The target, a YbjN domain-containing protein from Bacteroidota: MDLNELMKKYADHIGGQYTQYDPDHSIIIIPVSGGRFQTVLGTVKKNELYNRKLIVLHSKVCSSSTSIDYKMLLEQTAFFNYCRFVIDQNYLQIEAVAAVDTLSEDTIKEMLQEVANLADQYEMKLTGSDIH

The starting binder, an antibody Fv: VH: EVQLVQSGAEVKKPGSSVKVSCKASGYTFSAYFTSWVRQAPGQGLEWMGVIVPNGSFINYAQKFQGRVTITADESTSTAYMELSSLRSEDTAVYYCARQDLWDPTYLQYWGQGTLVTVSS VL: NFMLTQPHSVSESPGKTVTISCTRSSGWIDLVLVQWYQQRPGSAPTTVIYENSKRPSGVPDRFSGSIDSSSNSASLTISGLKTEDEADYYCQSSEHITSPLVFGGGTKLTVL

Folding the sequences together gives this model.
Amino acid sequence: MDLNELMKKYADHIGGQYTQYDPDHSIIIIPVSGGRFQTVLGTVKKNELYNRKLIVLHSKVCSSSTSIDYKMLLEQTAFFNYCRFVIDQNYLQIEAVAAVDTLSEDTIKEMLQEVANLADQYEMKLTGSDIH
Amino acid sequence: EVQLVQSGAEVKKPGSSVKVSCKASGYTFSAYFTSWVRQAPGQGLEWMGVIVPNGSFINYAQKFQGRVTITADESTSTAYMELSSLRSEDTAVYYCARQDLWDPTYLQYWGQGTLVTVSS
Amino acid sequence: NFMLTQPHSVSESPGKTVTISCTRSSGWIDLVLVQWYQQRPGSAPTTVIYENSKRPSGVPDRFSGSIDSSSNSASLTISGLKTEDEADYYCQSSEHITSPLVFGGGTKLTVL
Repeated sequence: MDLNELMKKYADHIGGQYTQYDPDHSIIIIPVSGGRFQTVLGTVKKNELYNRKLIVLHSKVCSSSTSIDYKMLLEQTAFFNYCRFVIDQNYLQIEAVAAVDTLSEDTIKEMLQEVANLADQYEMKLTGSDIH
Repeated sequence: EVQLVQSGAEVKKPGSSVKVSCKASGYTFSAYFTSWVRQAPGQGLEWMGVIVPNGSFINYAQKFQGRVTITADESTSTAYMELSSLRSEDTAVYYCARQDLWDPTYLQYWGQGTLVTVSS
Repeated sequence: NFMLTQPHSVSESPGKTVTISCTRSSGWIDLVLVQWYQQRPGSAPTTVIYENSKRPSGVPDRFSGSIDSSSNSASLTISGLKTEDEADYYCQSSEHITSPLVFGGGTKLTVL
């Protein structure tokens, strides 16, 4: 399974956009509710401990901040199917990780859509002017 | 080499329209957002709108809603901005700019600008 | 729906340090990304800071960006001022990829 080809195929199906962002990363722009869209970054990395290839999908939620209720975010993660919150390079992000050899095309598409939907939902919730 | 090359200066009469072009090279045009920004003489930068070239997303600044039309032609890697019902206060330099994909609020590359003069 | 407010002008002597502020009217500055552009007369804007504090390749490290949550503002700091730094400077941000991009009103820097 080629993650880049699958992301391109999915983007074409949903009216999104696919690009090779740099040699190691692909970006897909995924339409979400409300006439908005989200950017999902994808890469394949090697798990040295188990000698497996992993798909890693990220989407930015917002800059990390001491004003964010991280306990609440951790509690919300229990309801996600594939995703978790991470802080990486000073950004709160949605991340999904899975072994390439265990995934169907349908599962990867669900992961891509969930990453995008959650990133959009929590960006709206956390960065809205009147919500904070 | 990422380049954005805009059409030449134009002189227009009030009530007419202008269409400025922005030819992209050095990157996959269809994958990136292109914004339009204008600057009246002695004034600041003013965002007008943005397009993804396949037309799947277009957003206009409220001030220009109804007068601006932003389009793209993927086959020629060219974005266009058309402003109708021109007034003297529309005299400005009009810029196109390419947004970054991972940091999409960042206008990473700018065209050279197109002076549009509206005079009677 | 927010505004970014900058001082209209600042001036300082060569070799000195200047700071240009950019205050967000509503919502929190530390939850968005702020860019800073330099514009010399007759030229298109160029980036000096993106993502609050990052410099593009070729921008000297005497340009720095910062965020101050207590004043709800971003700042551009230019140390070791040179006469070629005389330009207009704009901050810019947005809440989301699909949201309108917002520019500050601009600050004219004069180097005396």

The site spread across the target's strands to a helix and nearby loops. The heavy domain, VH, faced strand residues including Y21, I27, I29 and F37, while the light domain, VL, reached toward S65, Y91, E123 and T127. Binder residues here carry a VH or VL label, and unlabelled ones belong to the target. Numbering is sequential along each chain, not by an antibody scheme. All structures and binding effects came from computation, not experiment.

In the first trial, VH L101I made the predicted interaction far weaker than that of the starting design. The leucine, in CDR-H3, had rested against T19, Y21 and I27. Isoleucine is similarly hydrophobic but branches closer to the backbone, which may have suited the loop poorly. The variant could not be placed reliably on the target, so there were no new contacts to check that idea against.

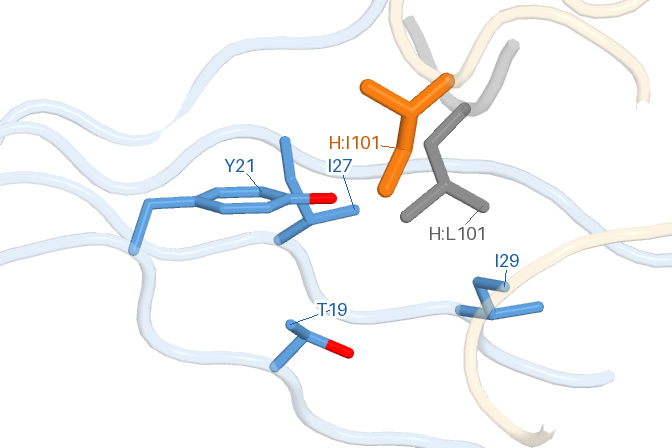
VH L101I near target T19, Y21, I27 and I29, with the old side chain in gray, the new in orange and target residues in blue. These views use one predicted model apiece and draw its polar contacts as dashes; the discussion ignores those that don't recur across predictions.

The next swap was VL T98H, and predicted affinity rose sharply. In CDR-L3, threonine had leaned on R36 and F37. Histidine kept the F37 contact and added a hydrogen bond to T39, suggesting that its longer, polar side chain reached the strand better. Elsewhere, VH S30 gained hydrogen bonding to T19 and VH P53 met Q17, while VH F33 left I29. This variant became the current lead.

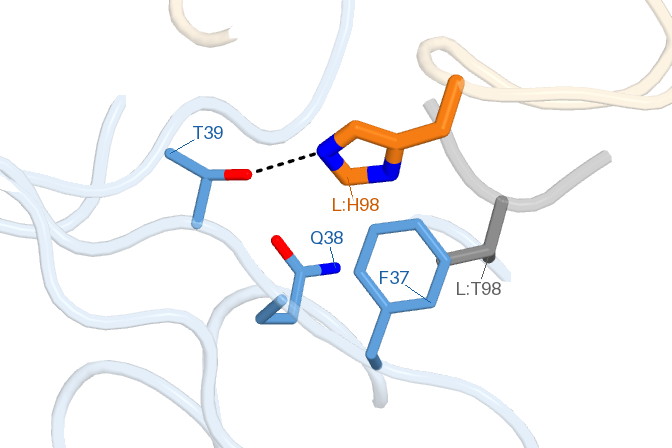
VL T98H beside target F37, Q38 and T39, with the old binder overlaid on the new pose.

VH D100F made little difference to computed binding. This CDR-H3 aspartate had touched Y21 and hydrogen-bonded to it, whereas phenylalanine lay against Y21 and I27. Added nonpolar contact may have offset the lost bond. The swap was not kept.

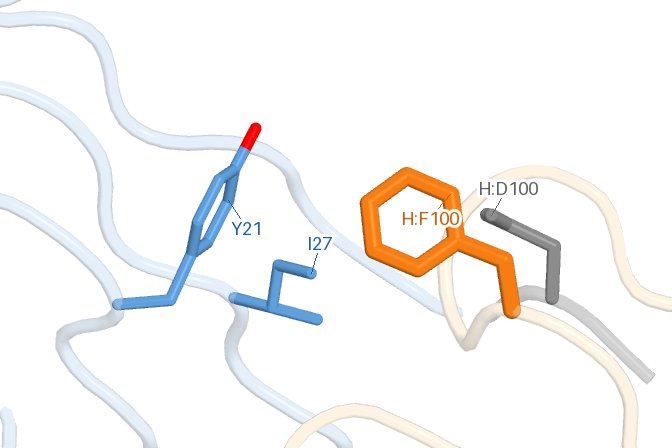
VH D100F with target Y21 and I27.

According to the model, VH F57V with VL D30S left binding essentially unaffected. In CDR-H2, valine held on to F37 but lost the ring's contacts with I29 and P31, as VH F33 picked up I29. In CDR-L1, serine preserved the aspartate's hydrogen bond to S65, though a backbone bond to S63 went. The smaller residues seemed adequate together, but neither was carried forward.

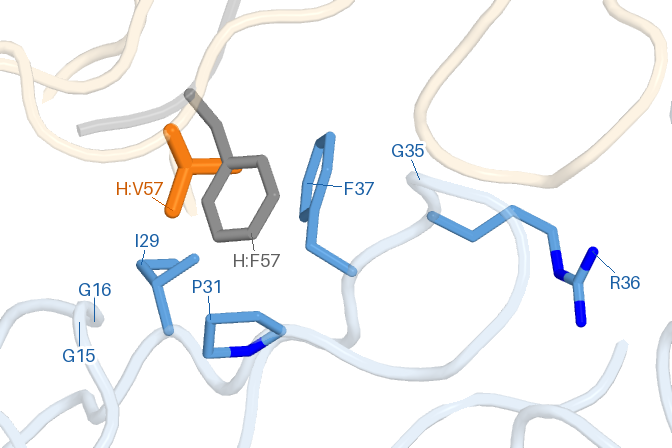
VH F57V among target residues including I29, P31 and F37.

With VL H96G, predicted affinity stayed about level with the current lead. The CDR-L3 histidine had touched E123 and M124 and hydrogen-bonded to T127 on the helix. Glycine only grazed E123 and T127, so the ring's contacts apparently brought little net benefit. The current lead stood.

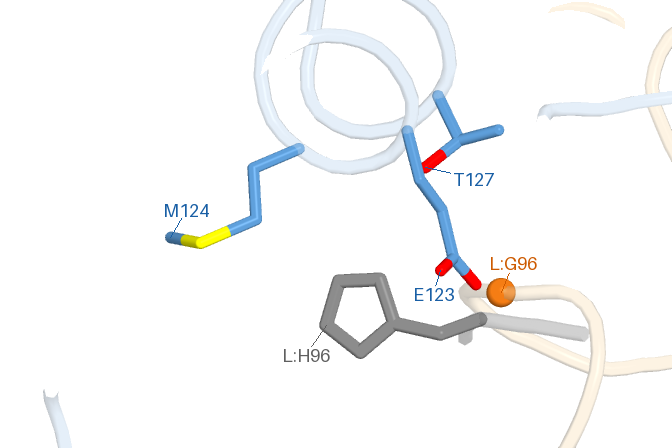
VL H96G facing target E123, M124 and T127.

In the next trial, VH F57Y kept modelled binding steady. Phenylalanine had contacted I29, P31 and F37, and tyrosine retained only P31, with no hydrogen bond to the target from its hydroxyl. Gains elsewhere, including a bond from VL H98 to E123, may have compensated. The swap was set aside.

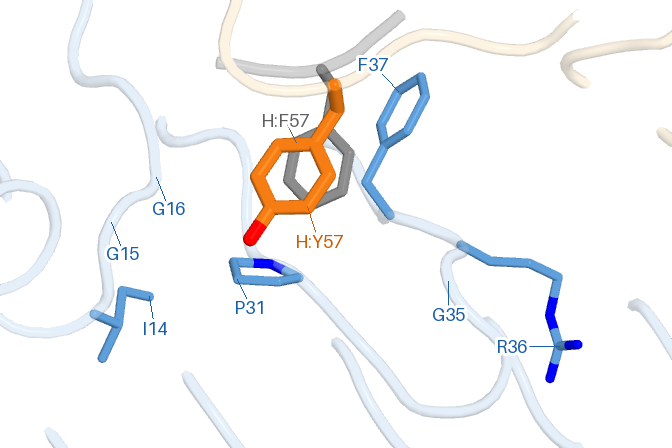
VH F57Y near target G15, G16, P31 and F37.

Relative to the current lead, VH L101T with VL E95D made the predicted interaction far weaker. Threonine traded the leucine's contacts with I27 and I29 for a hydrogen bond to Y21 and a backbone bond to T39. The acidic VL residue was marginal to the interface before and after. Lost hydrophobic contact seemed the likelier cause, though this trial alone could not separate the swaps. Both were dropped.

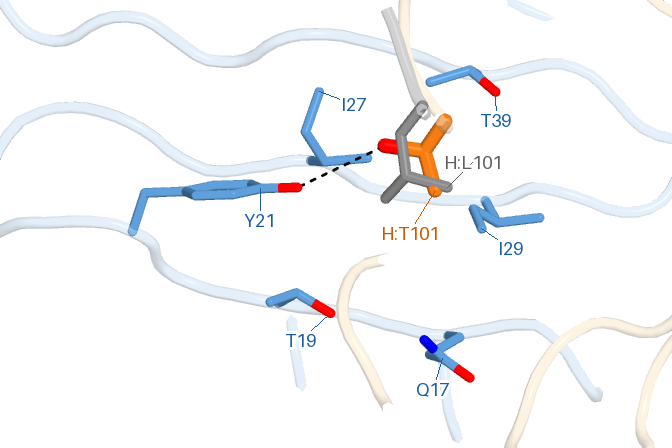
VH L101T with target Y21, I27, I29 and T39.

The binder was then modified through VH A31F and VL H96G, and its predicted affinity rose. In CDR-H1, alanine had scarcely reached T19 and Y21, while phenylalanine settled against both. Glycine again gave up the histidine's hold on the helix. Meanwhile, VH S56 bonded to the backbone of G15 and G16, and VH D100 let go of Y21. Since VL H96G alone had been neutral, the gain plausibly came from the new ring or from the combination. Both swaps entered the current lead.

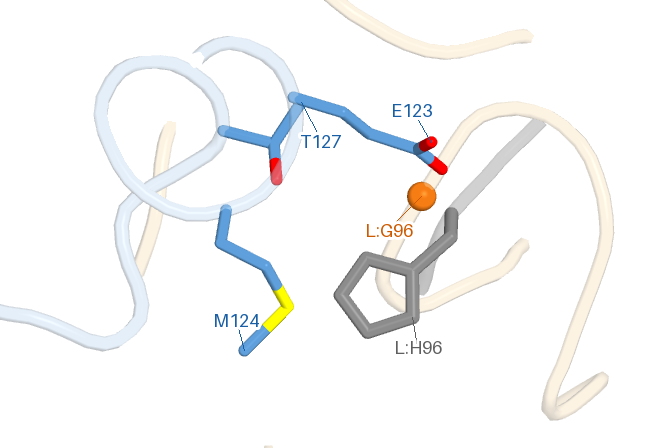
VL H96G, one of the paired swaps, near target E123, M124 and T127.

VH S56I made computed binding much weaker. The CDR-H2 serine had hydrogen-bonded to the backbone at G15 and G16, and isoleucine merely rested on G15. Glycines leave their backbone accessible, so this target loop probably suited a small hydroxyl better than a bulky hydrocarbon. The serine stayed.

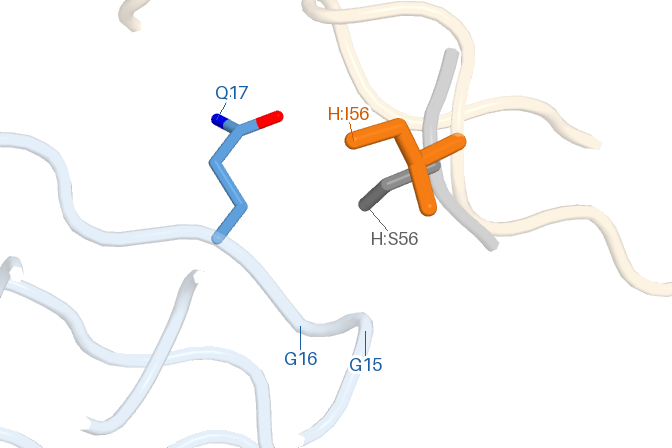
VH S56I beside target G15, G16 and Q17.

According to the model, VH N54G with VH F57V decreased binding. The CDR-H2 asparagine had bonded to the G16 backbone and held Q17 through packing and its own backbone, while glycine hardly reached Q17. Valine contacted G16, I29 and F37, where the ring had covered P31, G35, R36 and F37. Its earlier tolerance cast suspicion on VH N54G, but that was a different background and neither swap was tested alone. The pair was discarded.

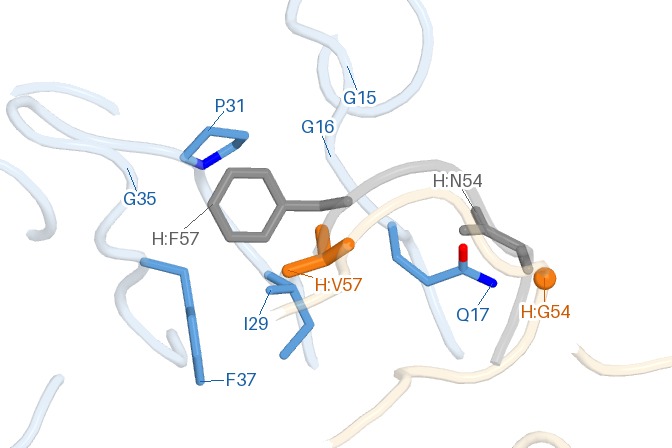
VH N54G and VH F57V with target G16, Q17, I29, P31 and F37.

With VL L33P, predicted affinity improved over the current lead. Leucine and proline both sat against Y91, so that contact did not explain the gain. Nearby, VL L31 gained a backbone hydrogen bond to S63 and left L126, while VH L101 reached I29 and VH W102 reached Q93. Proline restricts the backbone and may have held CDR-L1 in a more suitable shape. This variant became the current lead.

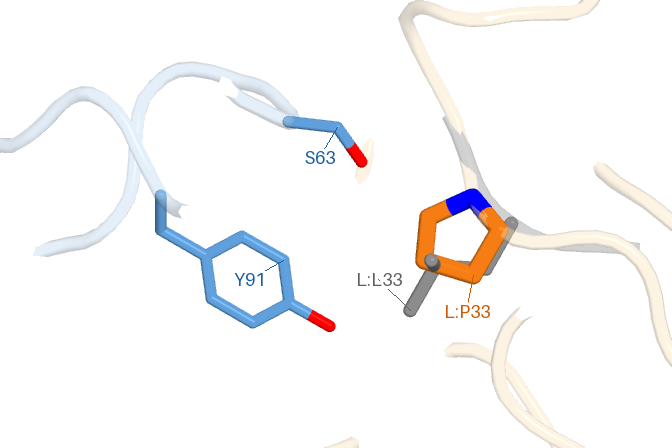
VL L33P with target S63 and Y91.

Next, VH D103N kept modelled binding steady. The CDR-H3 aspartate's salt bridge with K60 became a hydrogen bond from asparagine, suggesting that a neutral polar partner served this lysine about as well as a charged one. The current lead kept its aspartate.

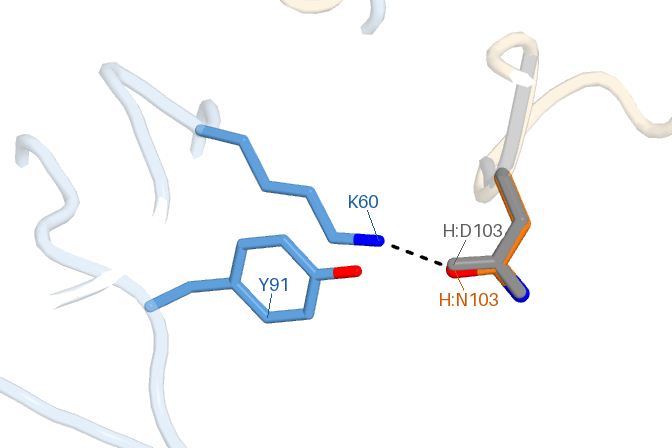
VH D103N near target K60 and Y91.

Relative to the current lead, VL E95D made the predicted interaction neither stronger nor weaker, and it was not adopted. Both residues bonded to T127 through their own backbone, which would explain why side-chain length mattered little. Although the background had changed, this pointed further toward VH L101T as the cause of the earlier pair's loss.

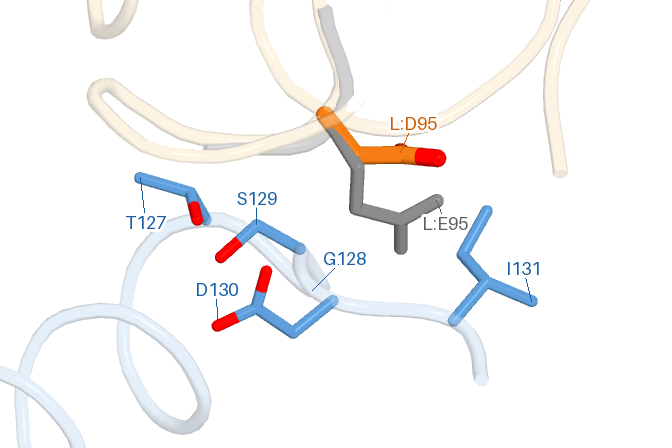
VL E95D alongside the target stretch from T127 to I131.

The next swap was VL H98L, and predicted affinity fell steeply. By now, histidine was nestled among F37, Q38, T39, K60 and E123, hydrogen-bonding to Q38, E123 and the T39 backbone. The leucine variant adopted a different pose, with the new residue just brushing T19 and Y21. Leucine's side chain cannot form hydrogen bonds, so the histidine's network had probably helped set the binder's orientation. Histidine was retained.

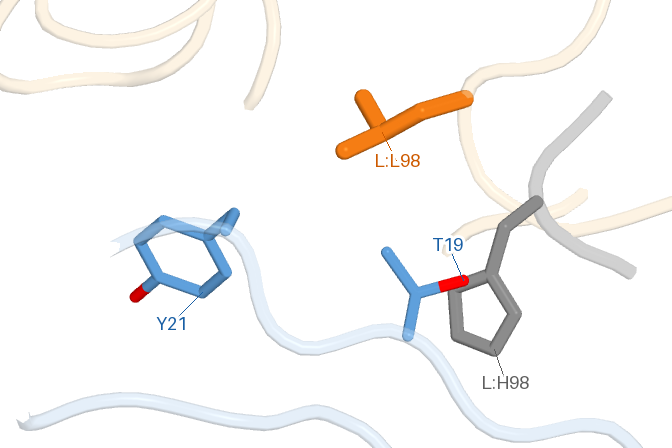
VL H98L near target T19 and Y21, with the old binder overlaid on the new pose.

VH F31S left computed binding about the same. Serine only skimmed T19, Q20 and Y21, but VH D100 regained its hydrogen bond to Y21, and both it and VH W102 moved against that ring. These neighbours seemingly made up for the phenylalanine, so an aromatic residue was not essential here. The current lead was unchanged.

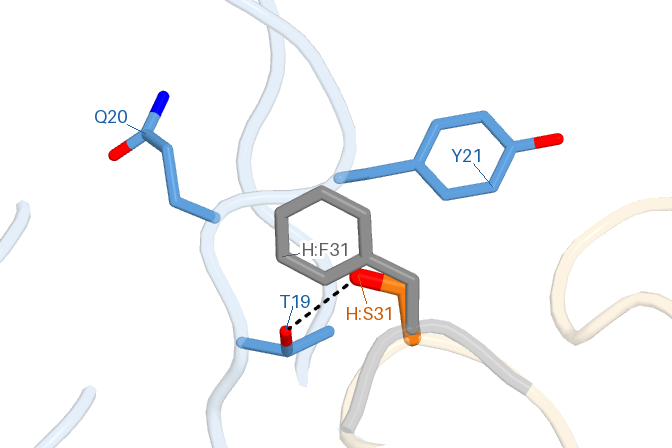
VH F31S with target T19, Q20 and Y21.

The best design overall carried VH A31F, VL L33P, VL H96G and VL T98H. It was predicted to bind far better than the start, with a confidently modelled interface.

Its sequence: VH: EVQLVQSGAEVKKPGSSVKVSCKASGYTFSFYFTSWVRQAPGQGLEWMGVIVPNGSFINYAQKFQGRVTITADESTSTAYMELSSLRSEDTAVYYCARQDLWDPTYLQYWGQGTLVTVSS VL: NFMLTQPHSVSESPGKTVTISCTRSSGWIDLVPVQWYQQRPGSAPTTVIYENSKRPSGVPDRFSGSIDSSSNSASLTISGLKTEDEADYYCQSSEGIHSPLVFGGGTKLTVL

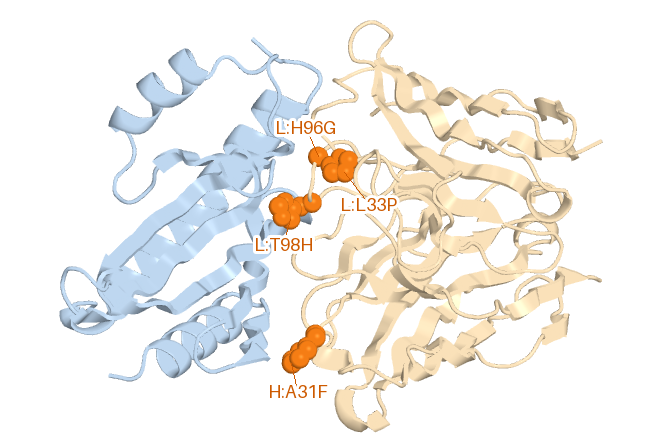
The final complex, with the target in pale blue, the binder in pale orange and side chains that differ from the start as orange spheres.

So what did this target want from a binder? The predictions favored histidine at VL 98, bonding to both strand and helix, and leucine at VH 101 against I27 and I29. They also favored a small hydrogen-bonding residue at VH 56, proline at VL 33 and, less certainly, asparagine at VH 54. VH W102 and VL L31 made broad hydrophobic contacts but were never varied.

There was more freedom at VH 31, 57, 100 and 103 and at VL 30, 95 and 96, where some apparent contacts could be traded away at little predicted cost. The swaps to avoid, by these predictions, were those putting hydrocarbon side chains in place of the polar ones at VL 98 and VH 56, or a side chain branched near the backbone at VH 101.